How does a small protein grip a helical surface where leucines, isoleucines and phenylalanines lie among lysines and acidic side chains? It must meet greasy and charged groups side by side, and that was the problem posed by this site on GrpE from Hippea.

The target sequence was: MEKPKDRQNEELKDTKNSQPKEQKETEQKDYQEEYNKLKEEYLRLYAEFDNYRKRILKEIEDAKESAKRSVINDFLTILDNLEKAIEMAYQHKDAIIEGIELSIKSFKDMLKKHGVEEISPEKENFDPNLHDALMTQPSDELPKDTVIQTVQKGYIYKDKLIRPAKVIVSAGSANNENQNNNDKEE

The starting design, a minibinder of 69 residues that presented two helices to the site, was: MSFREEVKEERAEFFEELREILSVLIRLFGKIIRRWDDGDDKPEGKEVLEELLRQLREALERIEALQAQ

Predicted complex (target, then binder):
């Protein structure tokens, strides 16, 4: 009868002693002290709940902004295709083409109004944080590591990169670098 | 005006503006494709315009679904 290991009562008593109702009965003779403890516990719990609620609300808003960025990214592909289509149709200028050009402009203006900024870094230094180099090409006009051409525009939404600009980067002058590095004498 | 109401209103304005732009583009590209079908002119890129029009219609359906949330 004395085996401690069979006393699930022992652990039950010790574990439940933190906040059981039986302990209220033993402390009811000091109601003012117990009231103050409960008040402090209530205020702490309320503060913890309020902090948790604010964190959850912020996480929800962050998820909504991430979803908005994803939607914006899908429509940037459409904008790319619109710009290509208008370039192809430009040779047939008429009222319909002019209307499409105005609508594309409205699309770009709407994106900028909502915090979307375009990245088209021609003749600027390559920045691996904002640009994705598809290839390098020799260029006599632009120094090494300067963007020659933007193949696909990049975009930022409220300081977060949606997609980098896809660019072609200068390798510098071909005269100095590529031809003299061959094993053959030139 | 609460922060949540401002964010919800801004999101609704974004989707409505996008829906209006897409609607206009769908109409204008539809007119171009019909003109192409009525003429014997075969402009390069008809299949590109038809695919773009399909993409615009799908995008419009997506926006309308998002507005219903």
């Amino acid at each position: 009868m004395e085996k401690p290991k069979d006393r699930q009562n022992e652990e039950l008593k010790d574990t439940k002693n933190s906040q059981p109702k039986e302990q209220k009965e033993t402390e009811q003779k000091d109601y003012q002290e117990e009231y103050n403890k409960l008040k402090e516990e209530y205020l702490r719990l309320y503060a913890e709940f309020d902090n948790y609620r604010k964190r959850i609300l912020k996480e929800i808003e962050d998820a909504k902004e991430s979803a908005k960025r994803s939607v914006i990214n899908d429509f940037l592909t459409i904008l790319d295709n619109l710009e290509k289509a208008i370039e192809m149709a430009y040779q047939h200028k008429d009222a319909i083409i002019e209307g499409i050009e105005l609508s594309i402009k409205s699309f770009k203006d709407m994106l900028k109004k909502h915090g979307v900024e375009e990245i088209s870094p021609e003749k600027e230094n390559f920045d691996p944080n904002l640009h994705d180099a598809l290839m390098t090409q020799p260029s006599d006009e632009l120094p090494k590591d300067t963007v020659i051409q933007t193949v696909q525009k990049g975009y930022i939404y409220k300081d977060k990169l949606i997609r980098p600009a896809k660019v072609i980067v200068s390798a510098g002058s071909a005269n100095n670098e590529n031809q003299n590095n061959n094993d053959k004498e030139e | 005006m609460s922060f949540r109401e401002e964010v919800k209103e801004e999101r609704a304005e974004f989707f409505e503006e996008l829906r209006e732009i897409l609607s206009v583009l769908i109409r204008l590209f539809g007119k171009i494709i019909r003109r192409w079908d009525d003429g014997d002119d075969k402009p390069e890129g008809k299949e590109v315009l038809e695919e773009l029009l399909r993409q615009l219609r799908e995008a419009l359906e997506r926006i309308e679904a998002l507005q219903a949330q």

Every structure and every shift in binding here came from computation, not measurement. In each round, a script made one mutation in the best design so far.

The first round put lysine in place of the binder's Glu13, which formed a salt bridge with target Lys113. This likely left complex formation about unaffected, and Glu13 stayed. Two positive charges now sat close together, while binder Val48 gained contact with target Met88. Perhaps water screened the flexible lysines.

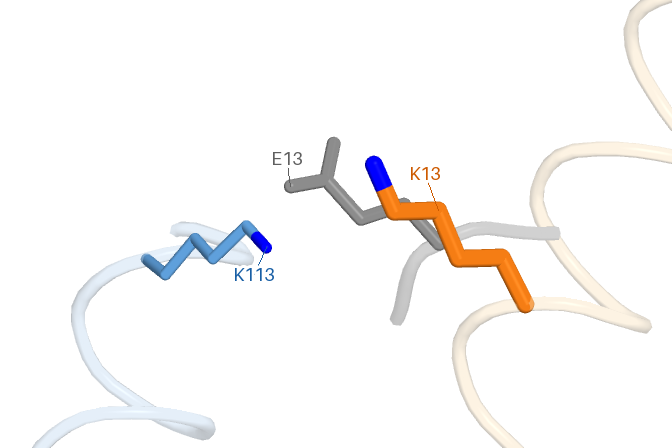
Lysine (orange) in place of Glu13 (gray), with target Lys113 (blue). Only one of the repeated predictions is pictured each time, with dashes for its possible hydrogen bonds; only those that persist from model to model count as bonds in the text.

Next came tyrosine in place of Leu25, which lay against target Leu82, Ile100 and Ser103. The predicted direction of binding was steeply downward, and leucine remained. The variant could not be placed on the target with confidence, so no contacts could explain the loss.

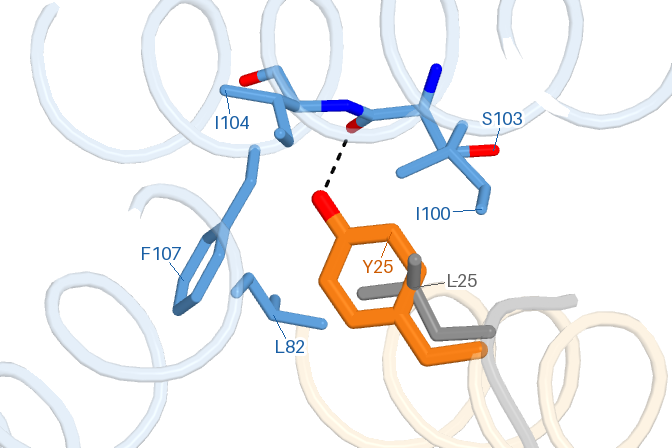
Tyrosine in place of Leu25, with target Leu82, Ile100, Ser103, Ile104 and Phe107.

Round three tried serine in place of Arg35, the salt-bridge partner of target Asp94. In the model, this variant seemed to bind less strongly than the best design so far, and it was dropped. Serine made no lasting contact, probably because it had neither the reach nor the charge to engage the aspartate.

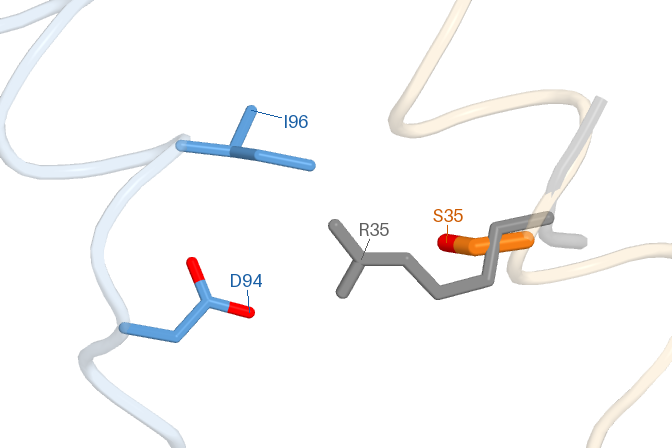
Serine in place of Arg35, with target Asp94 and Ile96.

Then came tyrosine in place of Phe15, which rested on target Val71. This binder was expected to bind more avidly, and it became the best design so far. The ring kept Val71 and added target Lys68. Elsewhere, binder Val7 met target Glu65, and binder Lys8 formed a salt bridge with target Glu61. A ring with a polar tip plausibly suited this border between nonpolar and charged surface.

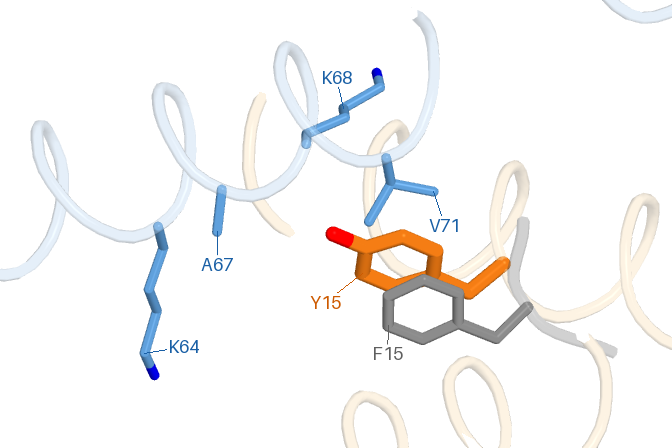
Tyrosine in place of Phe15, with target Lys64, Ala67, Lys68 and Val71.

Round five put phenylalanine in place of Leu18, which nestled among target Phe75, Phe107 and Met110. The mutation likely disfavored complex formation by a wide margin, and was discarded. The ring kept those neighbors and reached target Leu111, but the contacts of binder Val7 and Lys8 disappeared. Extra bulk may have disturbed how the helix lay.

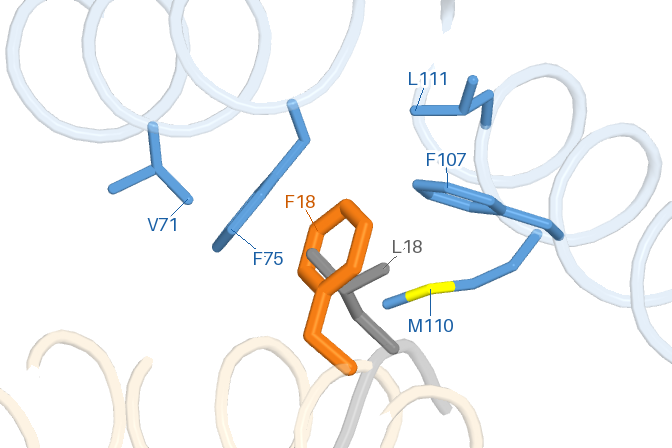
Phenylalanine in place of Leu18, with target Phe75, Phe107, Met110 and Leu111.

Round six returned to tyrosine in place of Leu25, which now touched target Ile100 and Ser103. Predicted binding went sharply downward, so leucine stayed. Tyrosine contacted target Leu82, Ser103, Ile104 and Phe107, and hydrogen-bonded to the backbone of Ser103 and Ile104. However, binder Tyr15, Ile21 and Leu28 lost target Lys68, Ser106 and Gly99, respectively. Making room for the ring apparently cost more than its new bonds repaid.

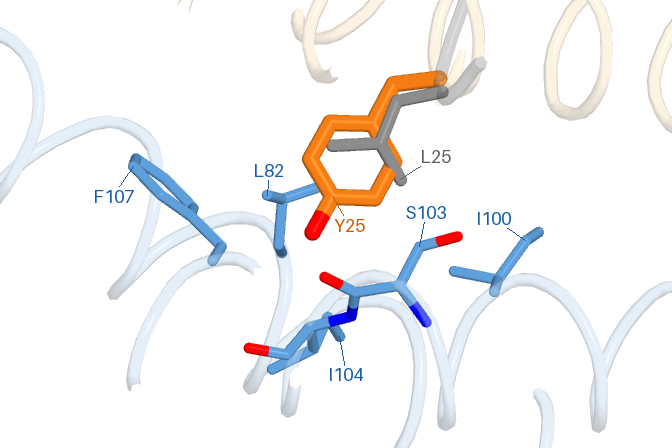
Tyrosine in place of Leu25, with target Leu82, Ile100, Ser103, Ile104 and Phe107.

On the binder's second helix came asparagine in place of Arg62, which leaned on target Val71 and paired with target Asp74. This variant appeared, by prediction, to bind less strongly than the best design so far, and was set aside. Asparagine held neither partner steadily, which suggested that arginine's length and positive charge were useful here.

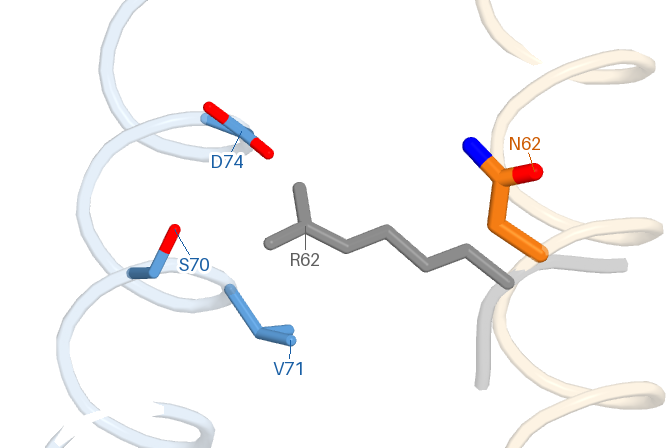
Asparagine in place of Arg62, with target Ser70, Val71 and Asp74.

Round eight put lysine in place of Ile21, which touched target Ser106, Phe107 and Met110. The resulting binder was expected to bind about as avidly as the best design so far, which stood unchanged. Lysine kept those partners and hydrogen-bonded to Ser106, while other contacts shifted toward target Ile96, Ile97 and Leu111 and away from Ile100. Its hydrocarbon stem probably stood in for isoleucine.

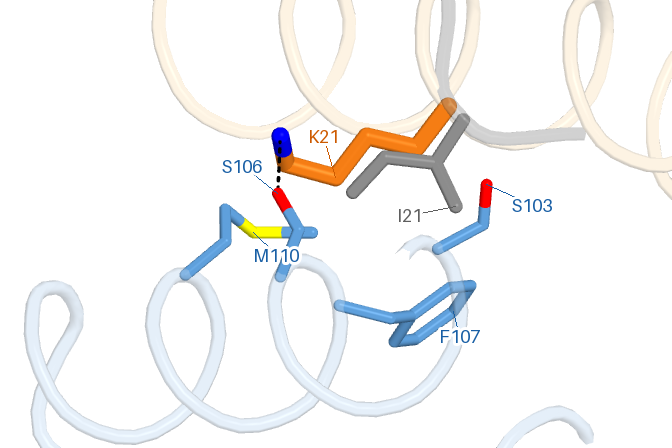
Lysine in place of Ile21, with target Ser103, Ser106, Phe107 and Met110.

The following round tried alanine in place of Ile21, beside the same target residues. This likely disfavored complex formation, and isoleucine was retained. Alanine only grazed target Phe107, and binder Leu25 lost target Ile100, although binder Arg4 gained target Leu57. A methyl group was presumably too small to cover this patch.

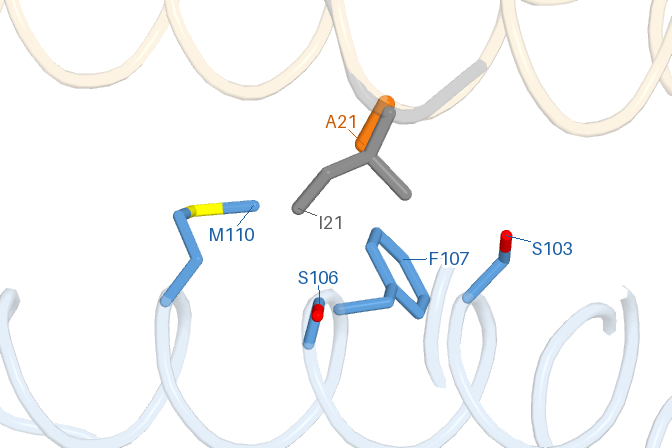
Alanine in place of Ile21, with target Ser103, Ser106, Phe107 and Met110.

Round ten put glutamine in place of Leu22, which sat against target Phe75. Computed binding moved far downward, and the mutation was rejected. No reliable arrangement of the complex emerged, so the reason was conjecture: an amide pressed against a nonpolar ring might give up water without finding new hydrogen bonds.

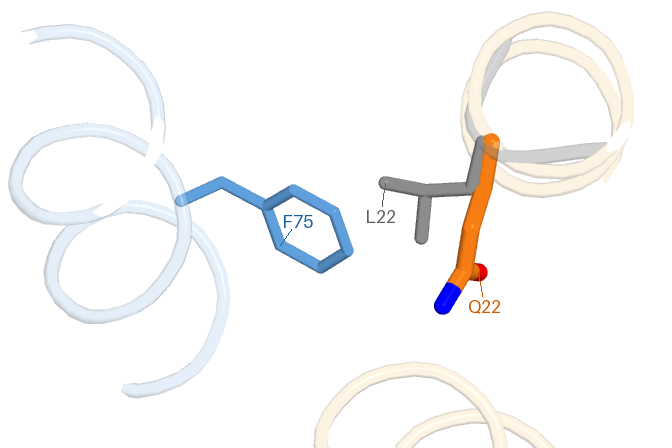
Glutamine in place of Leu22, with target Phe75.

Next was arginine in place of Tyr15, whose ring lay on target Lys68 and Val71. As modelled, the variant seemed to bind far less strongly than the best design so far, so tyrosine stayed. Arginine found no stable partner, and binder Val7 and Lys8 lost theirs, though binder Glu10 paired with target Lys68. Since phenylalanine and tyrosine had both held Val71, this position probably called for an aromatic ring.

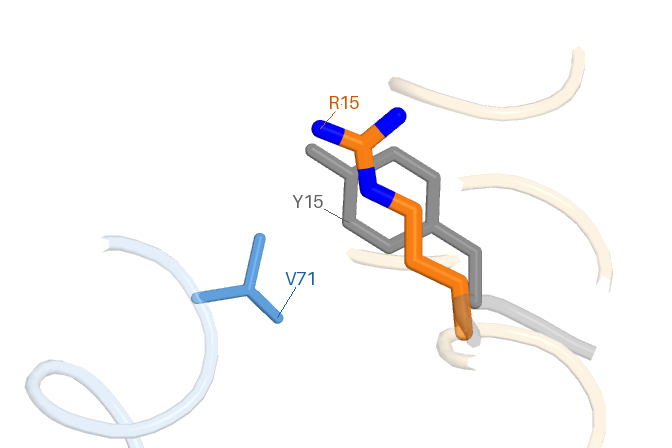
Arginine in place of Tyr15, with target Val71 and the old binder laid onto the new pose.

Round twelve tried methionine in place of Phe14, which sat among target Lys68, Ile72, Met110 and His114. This binder was expected to bind much less avidly than the best design so far, and was not kept. Methionine retained Lys68 and His114 but exchanged Ile72 and Met110 for target Val71. The binder shifted, losing its Val7 and Lys8 contacts. The broad, rigid ring may have seated the helix as a flexible chain could not.

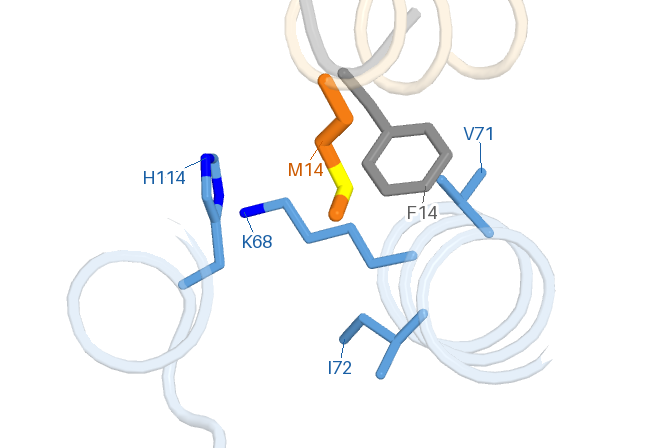
Methionine in place of Phe14, with target Lys68, Val71, Ile72 and His114 and the old binder overlaid on the new pose.

Then came glutamine in place of Glu10, which formed a salt bridge with Lys158 in a target loop. Complex formation was likely little affected, and glutamate remained. Glutamine merely brushed target Lys68, His114 and Lys158, suggesting that the original charge pair had contributed little.

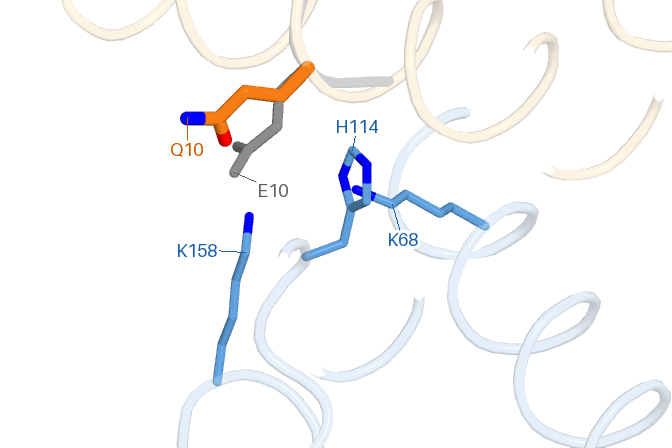
Glutamine in place of Glu10, with target Lys68, His114 and Lys158.

Round fourteen put phenylalanine in place of Leu49, a second-helix residue that by then had no consistent contact with the target. The predicted direction of binding was upward, and this became the best design so far. The ring reached target Ala85 and Ala89, and binder Val48 met target Met88, although binder Ile32 lost target Ile100. The small alanines plausibly left room that a larger side chain could fill.

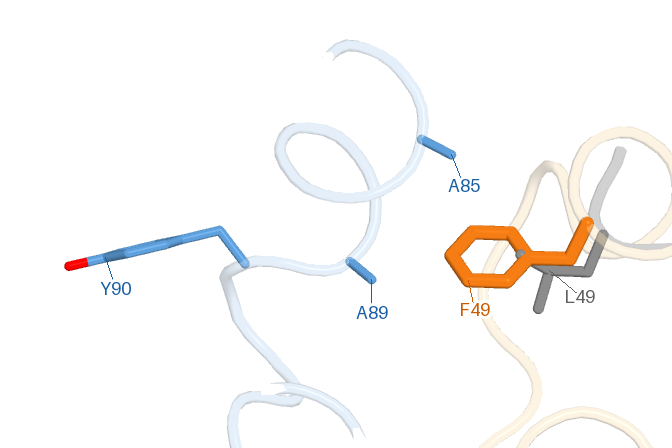
Phenylalanine in place of Leu49, with target Ala85, Ala89 and Tyr90.

With Phe49 in the binder, the next round revisited phenylalanine in place of Leu18, still beside target Phe75, Phe107 and Met110. In the prediction, it seemed to bind less strongly than the best design so far, and leucine stayed. The ring added target Val71 and Leu111, and binder Gln55 hydrogen-bonded to target Asn81, but binder Arg11 lost target Glu61 and Lys64. Again, bulk here apparently disturbed contacts earlier in the helix.

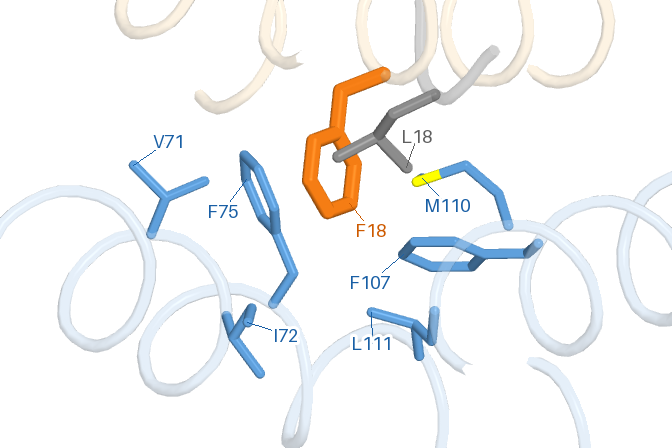
Phenylalanine in place of Leu18, with target Val71, Phe75, Phe107, Met110 and Leu111.

Round sixteen put phenylalanine in place of Ile21, which still touched target Ser106, Phe107 and Met110. This binder was expected to bind about as avidly as the best design so far, and was not adopted. The ring lay on target Ser103 and Phe107, while binder Leu18 lost target Met110 and binder Leu25 lost Ser103. The gains and losses perhaps cancelled.

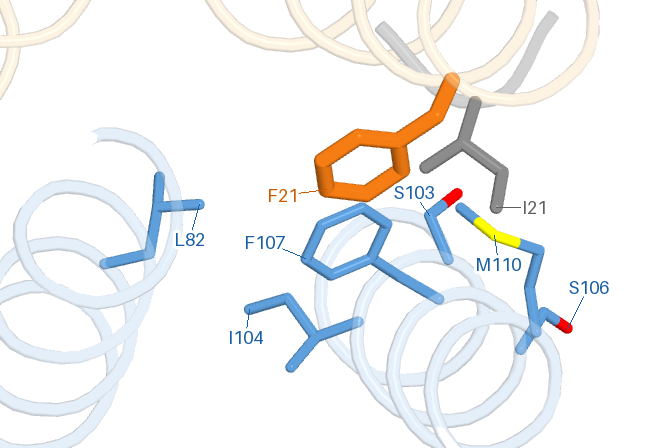
Phenylalanine in place of Ile21, with target Ser103, Ser106, Phe107 and Met110.

The overall best design carried tyrosine in place of Phe15 and phenylalanine in place of Leu49. It was predicted to bind far better than the start, through a confidently modelled interface.

Its sequence was: MSFREEVKEERAEFYEELREILSVLIRLFGKIIRRWDDGDDKPEGKEVFEELLRQLREALERIEALQAQ

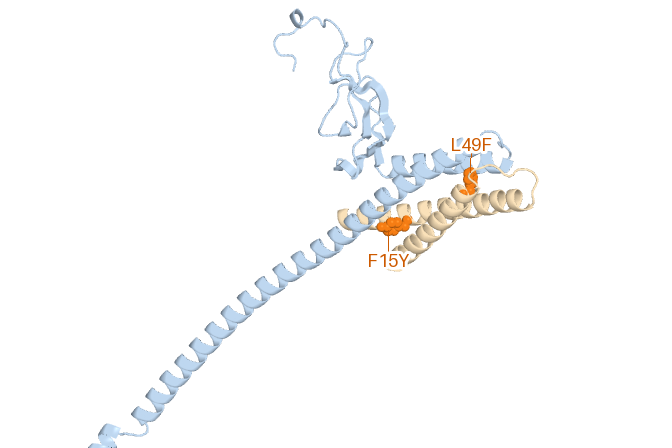
The final complex, with the target pale blue, the binder pale orange and the mutated side chains as orange spheres.

So what did this target want? The predictions favored a closely fitted nonpolar stripe on the binder's first helix: Phe14 against target Ile72 and Met110, Leu18 and Leu22 against target Phe75, and Leu25 against target Ile100. Binder position 21 accepted varied side chains with more carbon to offer than alanine. On either side of that stripe, the predictions preferred tyrosine at 15, beside target Lys68 and Val71, and phenylalanine at 49, over target Ala85 and Ala89.

They also favored keeping binder Arg35 and Arg62 opposite target Asp94 and Asp74, whereas the charges of binder Glu10 and Glu13 mattered less. What they advised against in the binder was shortening those arginines, removing the rings at 14 or 15, making 22 polar, or forcing rings into 18 or 25, even where a ring touched more of the target.